Q: What chemical problem does this site on 5-hydroxyisourate hydrolase from Candidatus Pelagibacterales pose for an antibody?

A: Its strands expose leucines and prolines beside small polar residues, and the adjoining loops add tyrosines, asparagines and a glutamate. A binder has to cover the greasy parts while satisfying the polar groups around them. All structures and outcomes here are computed rather than measured, with each mutation's effect inferred from a model of the complex.

Q: These are the sequences, numbered sequentially along each chain rather than by an antibody scheme.

Target: MSNGYLTTHVLDIYNGTPGKGIKGEIYIIENNKKNKIKEFNLNNEGRSESPILNKEEFRIGKYELVFYCGEYFKKFTNIKEPFFIDDVIIRFGINDTDQHYHVPLLVSPWSYSTYRGS

Starting antibody Fv: VH: QVQLPESGPRLVKPSETLSLTCSVSGESIGKSWSLWTWIRQHPGKGLEWIGNILNPNMIYYSPSLKTRLTISIDTSKNQFYLRLNSATAADTAVYYCARAPLYELPGNRYVFIMDVWGQGTTVTVSS VL: DIVMTQSPLSLPVTPGEPASISCRSSQSLLHSNGFTYLDWYLQKPGQSPQLLIYLASNRFSGVPDRFSGSGSGTYFTLKISRVEAEDVGVYYCMQSLQLPPTFGQGTKVEIK

Co-folded model of the target and the binder:
Amino acid sequence: MSNGYLTTHVLDIYNGTPGKGIKGEIYIIENNKKNKIKEFNLNNEGRSESPILNKEEFRIGKYELVFYCGEYFKKFTNIKEPFFIDDVIIRFGINDTDQHYHVPLLVSPWSYSTYRGS
Amino acid sequence: QVQLPESGPRLVKPSETLSLTCSVSGESIGKSWSLWTWIRQHPGKGLEWIGNILNPNMIYYSPSLKTRLTISIDTSKNQFYLRLNSATAADTAVYYCARAPLYELPGNRYVFIMDVWGQGTTVTVSS
Amino acid sequence: DIVMTQSPLSLPVTPGEPASISCRSSQSLLHSNGFTYLDWYLQKPGQSPQLLIYLASNRFSGVPDRFSGSGSGTYFTLKISRVEAEDVGVYYCMQSLQLPPTFGQGTKVEIK
């Protein structure tokens, strides 16, 4: 059992609010194949209710987070589709099983930013 | 607390490049969402926004300066930079760096607010 | 660009008395998110600017409550209920709704 875990926080900078209700998926990448681990929805604060990867799921590997921002922006803006930033895909690595990994996402219909948070 | 001292040559010859550094202390610029901003104040006049940078892929420039302007960031040195090519006397000003962090407001609302300014550095463009 | 126009440009004041500064924008500063992107700054003599008011009416942390901002759409007011000697300097409004952010010309407040 590792001591690490994975979390996220999504902010909708176009509206100045959390990314409430954005759907997400997480995959592990093995031998160039994507294997879905789970789906989640972001809560009222733009976070998952529990870690995306809990301590039992958390292992060294390459991963991909998918945030379905297109359907979210369709609900919460009047901007003409398709959006320049539609769904957001973040491919990243975990190489330390004893650390908290945090993936913050700042997103608008025209841009996004992420980094390894804490 | 957070401080933003500006540095660079105080005298720049016409047609040369004006280069300034903002050294950030009290905060790591790579570990948060802030708009790292350059603003200038011409002699006896008001303030003019030059541009800002969130990260190397999100850089915003004043349209009037865009063709001559480069803003960059170095997270390992905790600094961000201004380069203004082909300087003229019209570029003589006090140059400020500033920070606009993303603030959380009541009701789960978020906005960038320019809350900290450097002390300013005077740059003169003259032969 | 959104043009910001301040009035008056020079405002002599007597300590203890109220003062009022206006700012007009060439177009509405109201965003669809409900925020009005108008900020006020004070530049005291020999100092860099400091934030007073953000989003038209919110006092920034540490700003005395004698400062207040109001207005909507295209017309905004900064008021000082009782001017103090340390309130002298140049006051600027700024819009941050559209790129580039733009400042008013400044209002110089000085003691009579």

How does the starting design sit?

A: Heavy-chain W33 lies against target L11, P104, L105, L106, S113 and Y115. It hydrogen-bonds to target S113, as does heavy-chain N55. In CDR-H3, heavy-chain Y110 covers target L11, G16, T17 and P18 and forms a backbone-to-backbone hydrogen bond with G16. This design is the current lead, and each variant is built on and compared with the lead of the moment.

Q: What does heavy-chain N108H, in CDR-H3, do?

A: It is predicted to weaken binding. The asparagine rests against target P18, whereas the histidine variant cannot be placed reliably, so its contacts are unknown. A rigid ring may suit this spot less well than a compact amide.

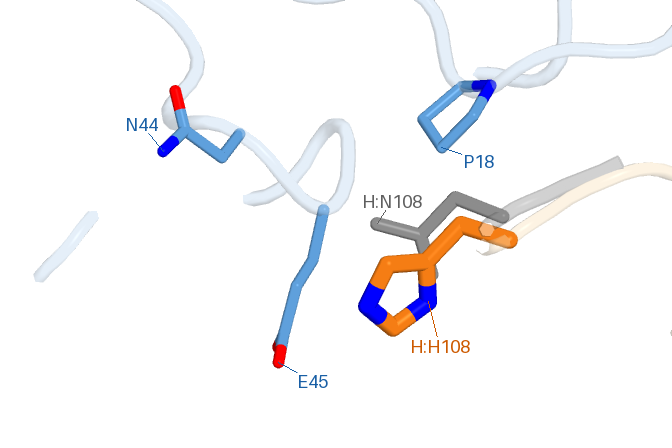
Heavy-chain N108H near target P18, N44 and E45, with the old side chain gray, the new one orange and target residues blue, as in all close-ups. Throughout, dashed lines are the polar contacts of just the one model drawn; the text goes by what most predictions agree on, which may be fewer bonds.

Q: What about heavy-chain Y60I+L102Y+N108Y?

A: The predicted effect is strongly negative. In the lead, heavy-chain Y60 grazes target S111, heavy-chain L102 just reaches target L11, I13 and L106, and heavy-chain N108 meets target P18. The variant has no dependable binding mode, and the blame cannot be divided among its mutations.

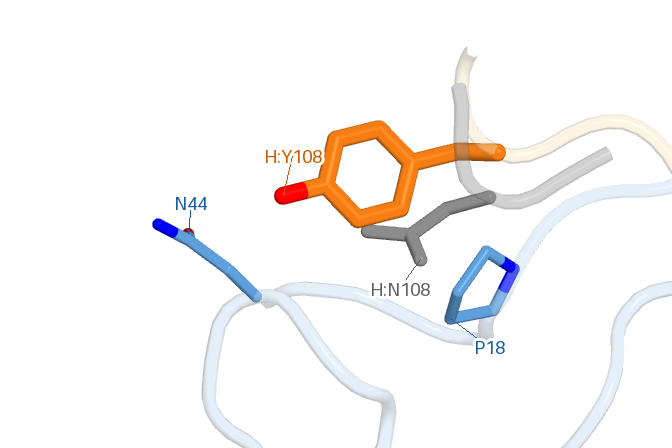
Heavy-chain N108Y near target P18 and N44, with the variant laid onto the earlier design's pose.

Q: And heavy-chain L102I alone, in CDR-H3?

A: The modelled interface deteriorates. Leucine only skims the hydrophobic patch of target L11, I13 and L106, and with isoleucine the complex becomes uncertain. Isoleucine is just as greasy but branches closer to the backbone, which suggests that shape or reach matters here.

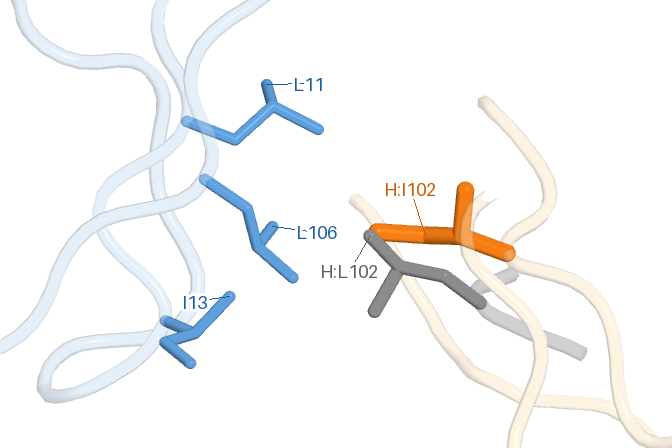
Heavy-chain L102I with target L11, I13 and L106.

Q: How does heavy-chain R109S, in the same loop, fare?

A: It is predicted to be very harmful. The arginine makes only glancing contact with target G16 and T17, yet the serine variant has no well-defined position on the target. Those light contacts do not explain so large a loss, though serine does give up both length and charge.

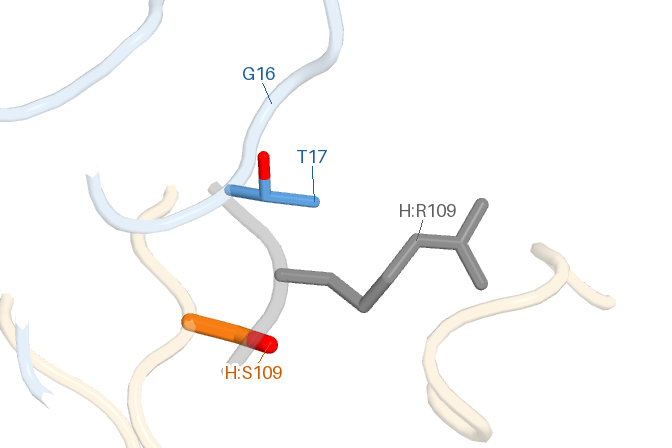
Heavy-chain R109S with target G16 and T17.

Q: What happens with heavy-chain L54G, in CDR-H2?

A: The predicted effect is negative. The leucine leans on target L106, and glycine leaves the pose in doubt. Removing the side chain probably uncovers hydrophobic surface and may also loosen the loop.

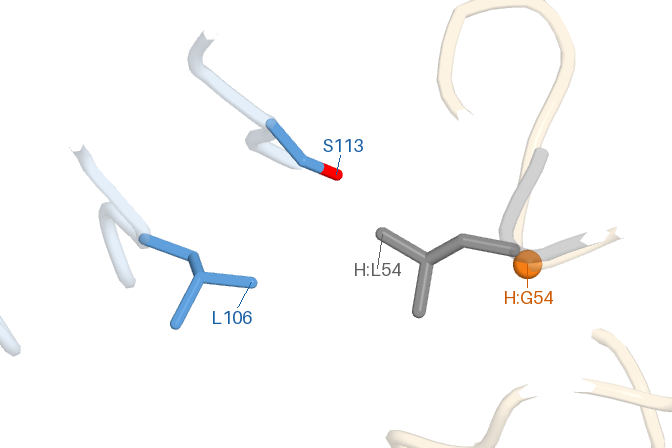
Heavy-chain L54G near target L106 and S113, with the variant laid onto the earlier design's pose.

Q: And heavy-chain Y60D, further along that loop?

A: It is predicted to weaken binding greatly. The tyrosine only brushes target S111, and no trustworthy complex emerges with aspartate. So marginal a contact hardly accounts for the result, and the new negative charge may be the trouble.

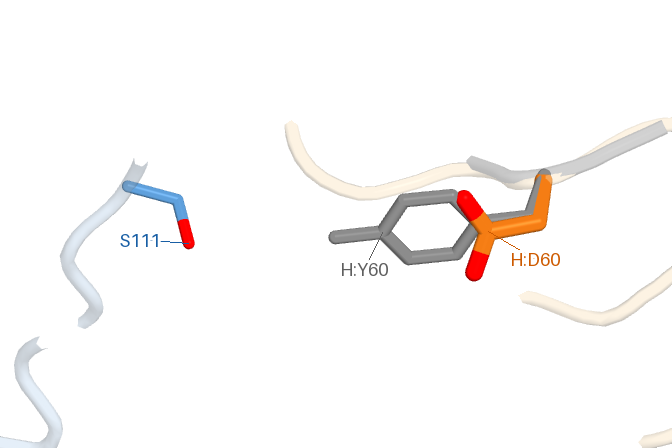
Heavy-chain Y60D near target S111, with the variant laid onto the earlier design's pose.

Q: What does light-chain S32R do in CDR-L1?

A: The modelled interface deteriorates sharply. The serine has no consistent contact with the target at this stage, and the arginine variant cannot be positioned with confidence. A long, charged side chain might crowd this loop, but the contacts give no answer.

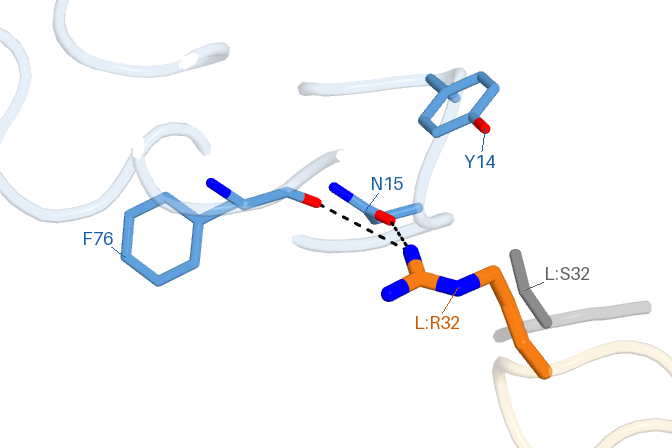
Light-chain S32R with target Y14, N15 and F76.

Q: How about heavy-chain N108S?

A: It is predicted to be very harmful. Serine replaces the amide lying against target P18, and the pose again becomes unreliable. Since a smaller side chain and a larger one both fare worse, asparagine's particular size and hydrogen-bonding pattern seem to matter.

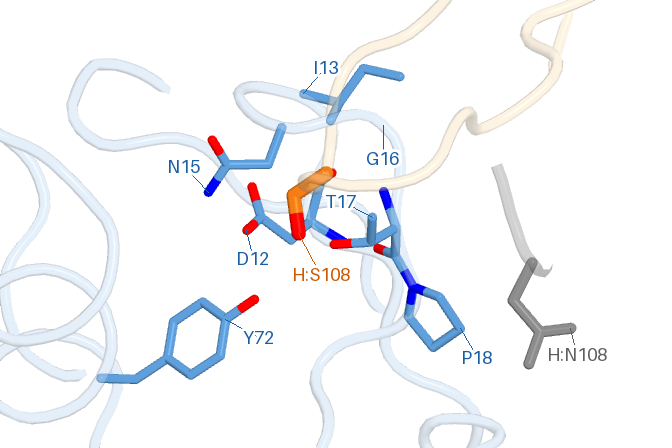
Heavy-chain N108S near target residues including G16, T17 and P18, with the variant laid onto the earlier design's pose.

Q: What is the outcome of heavy-chain W33I, in CDR-H1?

A: The predicted effect is strongly negative. Tryptophan spreads across target L11, P104, L105, L106 and Y115 while hydrogen-bonding to S113. Isoleucine has neither the broad face nor the ring NH, which probably explains why the variant finds no settled placement.

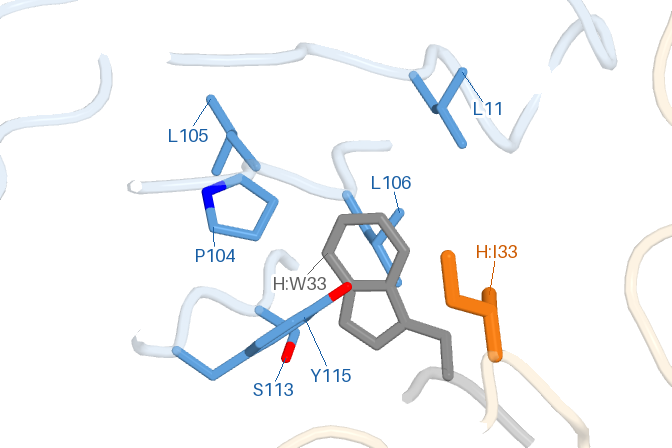
Heavy-chain W33I with target L11, P104, L105, L106, S113 and Y115.

Q: And heavy-chain L102F?

A: It is predicted to strengthen binding greatly, and it becomes the current lead. Where leucine merely skims target L11, I13 and L106, phenylalanine sits firmly against them. The ring apparently fills space that neither leucine nor isoleucine can.

Other contacts shift too. Heavy-chain R109 gains hydrogen bonds to the backbone of target N15 and G16, and light-chain H31 settles against target Y14. Heavy-chain W33 loses its packing against target S113 but keeps the hydrogen bond.

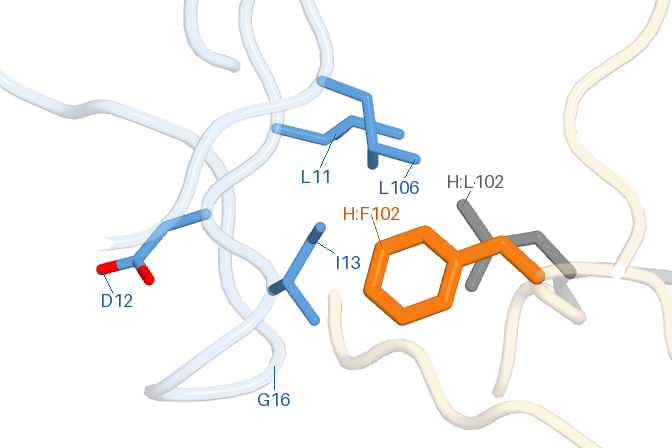
Heavy-chain L102F with target L11, D12, I13, G16 and L106.

Q: With that phenylalanine in place, what does heavy-chain Y60N do?

A: It is predicted to be harmless but no better, so the current lead stays. The faint touch on target S111 disappears at no evident cost, so the ring looks dispensable here. The contrast with aspartate fits a charge penalty, although the two mutations are made on different leads.

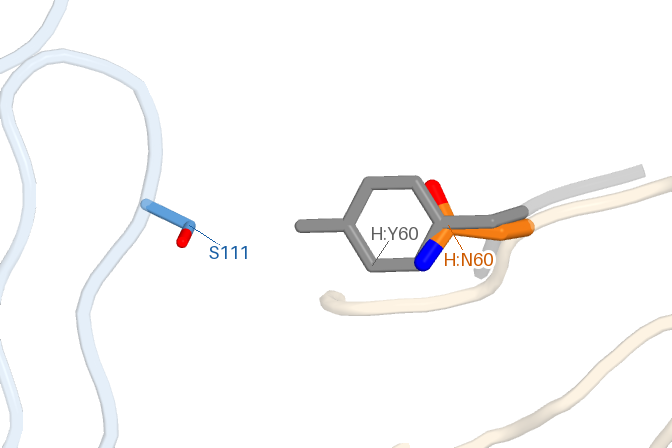
Heavy-chain Y60N with target S111.

Q: What about heavy-chain E104R, in CDR-H3?

A: The modelled interface improves, and this variant becomes the current lead. The glutamate has no steady partner on the target, whereas arginine forms a salt bridge with target E45. Reversing the charge plausibly turns a mismatch with that acidic residue into an attraction.

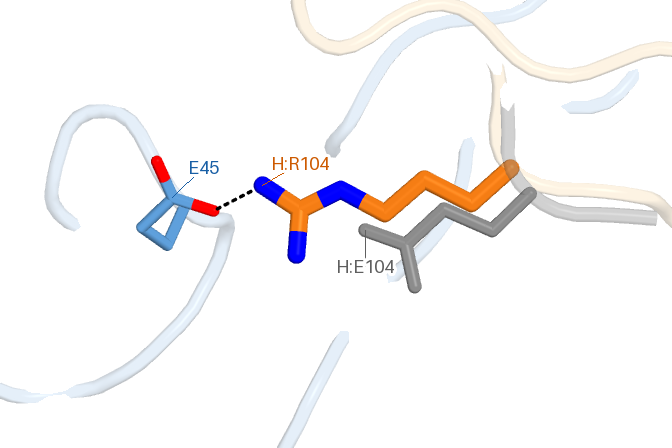
Heavy-chain E104R with target E45.

Q: How does heavy-chain N108R fare?

A: It is predicted to weaken binding. In the current lead, the asparagine touches target P18 and also hydrogen-bonds to the backbone of target N44. Arginine lies along target P18, N44 and E45 and forms a salt bridge with E45, but the hydrogen bond goes, and heavy-chain R109 loses its contact with target T17.

The new bridge may add little because heavy-chain R104 already pairs with that glutamate. More contact at one position need not make a better interface.

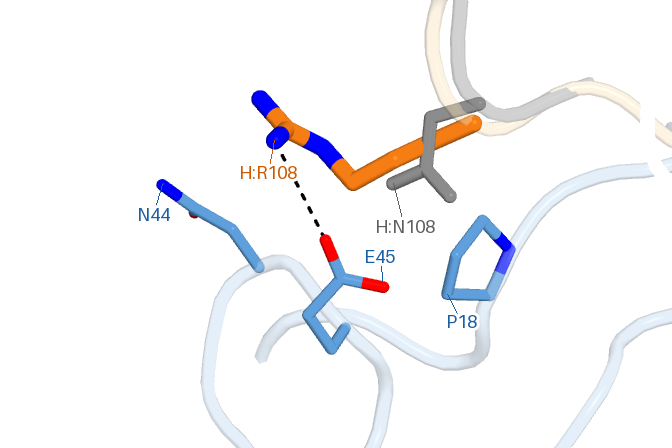
Heavy-chain N108R with target P18, N44 and E45.

Q: What comes of heavy-chain S32W+W33I+Y110T?

A: The modelled interface deteriorates severely. Heavy-chain S32 only grazes target Y115, but heavy-chain W33 covers the surface around target L106, and heavy-chain Y110 covers target L11 and G16 through P18. With both rings replaced, the complex is unresolved, despite the new tryptophan. W33I is damaging alone on the starting design and could be enough, so the other mutations cannot be judged separately.

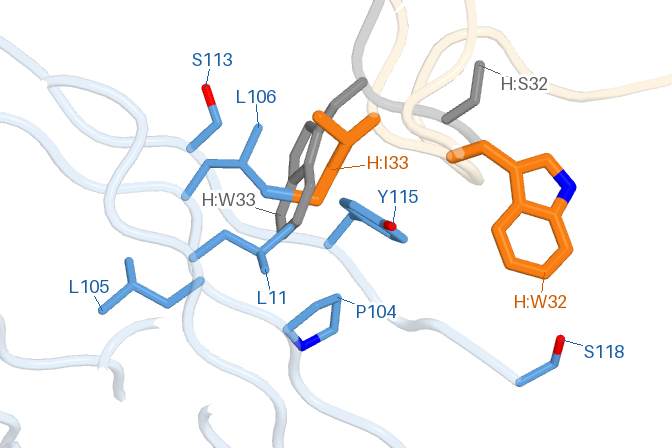
Heavy-chain S32W+W33I with target residues including L11, L106, S113 and Y115.

Q: And heavy-chain V111A together with light-chain S32P+P101A?

A: The combination is predicted to be helpful and is carried forward as the current lead. Neither heavy-chain position 111, in CDR-H3, nor light-chain position 101, in CDR-L3, makes steady target contact before or after. Light-chain S32, which by now hydrogen-bonds to target Y14, gives way to a proline that only brushes it. Meanwhile, heavy-chain K31 recovers the backbone hydrogen bond to target Y115 seen at the start.

These contacts do not clearly explain the gain. A change in loop shape or stiffness is possible, and no single mutation can take the credit.

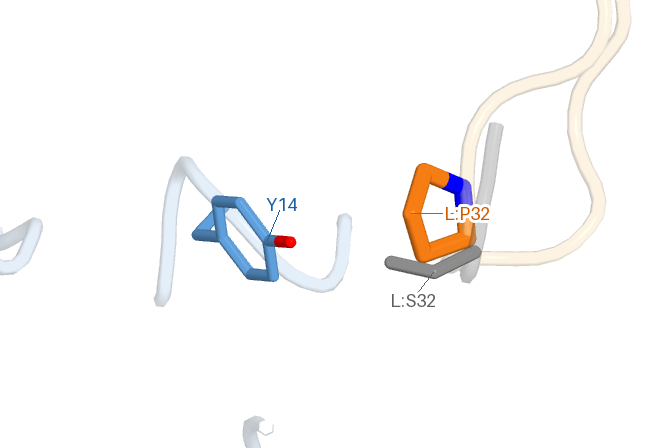
Light-chain S32P with target Y14.

Q: What about heavy-chain M58I+R104N with light-chain F35N?

A: This variant is predicted to weaken binding greatly. In the lead, heavy-chain M58 rests on target S111, heavy-chain R104 pairs with target E45, and light-chain F35 lightly touches target G16. The variant yields no credible pose. Neutral asparagine cannot keep the salt bridge, which likely contributes, but each mutation's share is unknown.

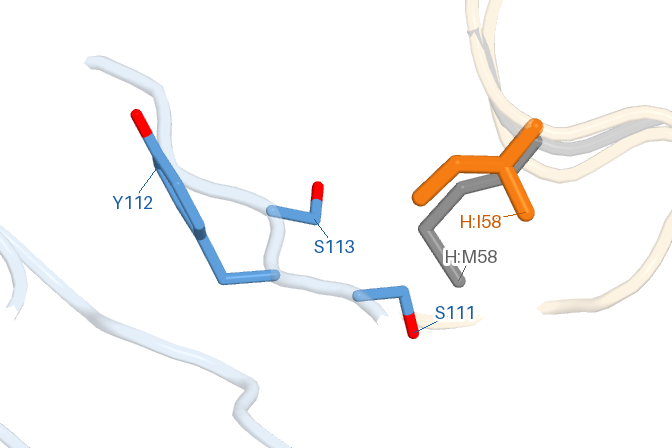
Heavy-chain M58I near target S111, Y112 and S113, with the variant laid onto the earlier design's pose.

Q: And heavy-chain Y103R, in CDR-H3?

A: The predicted effect is neutral, and the mutation is not kept. Neither tyrosine nor arginine engages the target consistently. Unlike the arginine next door, this one finds no acidic partner there, which suggests that added positive charge is not enough in itself.

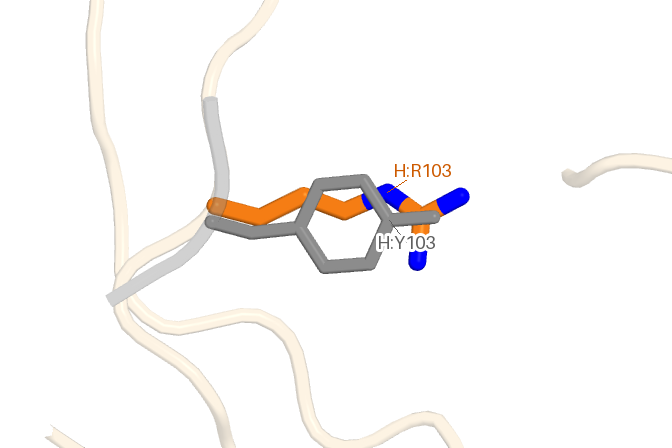
Heavy-chain Y103R, with no target residue close enough to be drawn.

Q: Which design is best overall?

A: The one carrying heavy-chain L102F+E104R+V111A and light-chain S32P+P101A. Its modelled interface is confidently placed and greatly improved over the start.

Final sequence: VH: QVQLPESGPRLVKPSETLSLTCSVSGESIGKSWSLWTWIRQHPGKGLEWIGNILNPNMIYYSPSLKTRLTISIDTSKNQFYLRLNSATAADTAVYYCARAPFYRLPGNRYAFIMDVWGQGTTVTVSS VL: DIVMTQSPLSLPVTPGEPASISCRSSQSLLHPNGFTYLDWYLQKPGQSPQLLIYLASNRFSGVPDRFSGSGSGTYFTLKISRVEAEDVGVYYCMQSLQLPATFGQGTKVEIK

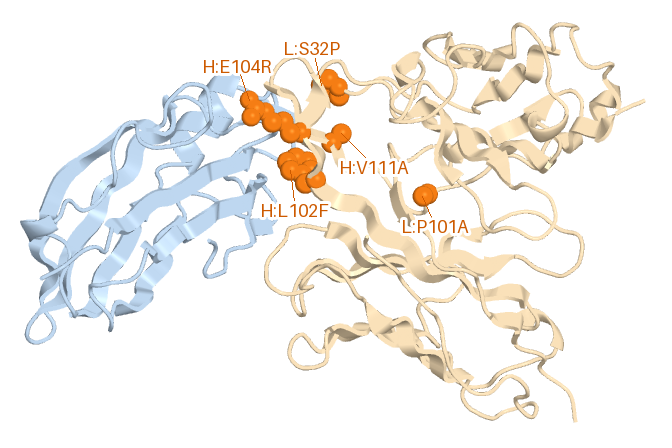
The whole final complex, with the target pale blue, the binder pale orange and side chains that differ from the start as orange spheres.

Q: So what does this target want from a binder?

A: The predictions favor aromatic cover for its hydrophobic surface. That means tryptophan at heavy-chain 33, over target P104 through L106 and bonded to S113, and phenylalanine at heavy-chain 102, against target L11, I13 and L106. Heavy-chain Y110 adds a ring over target G16 through P18, though it is never changed alone.

Around that core, they favor polar groups with specific partners: heavy-chain R104 for target E45, heavy-chain N108 for target P18 and the N44 backbone, and heavy-chain R109 for the backbone of target N15 and G16. Heavy-chain N55 and M58 hold target S113 and S111, while light-chain H31 and N33 meet target Y14 and N15.

They argue against isoleucine at heavy-chain 33 or 102, replacing heavy-chain N108, and trimming heavy-chain L54 or R109. Aspartate at heavy-chain 60 and arginine at light-chain 32 are also disfavored. In these models, a new charge helps when it reaches an opposite charge without displacing existing contacts.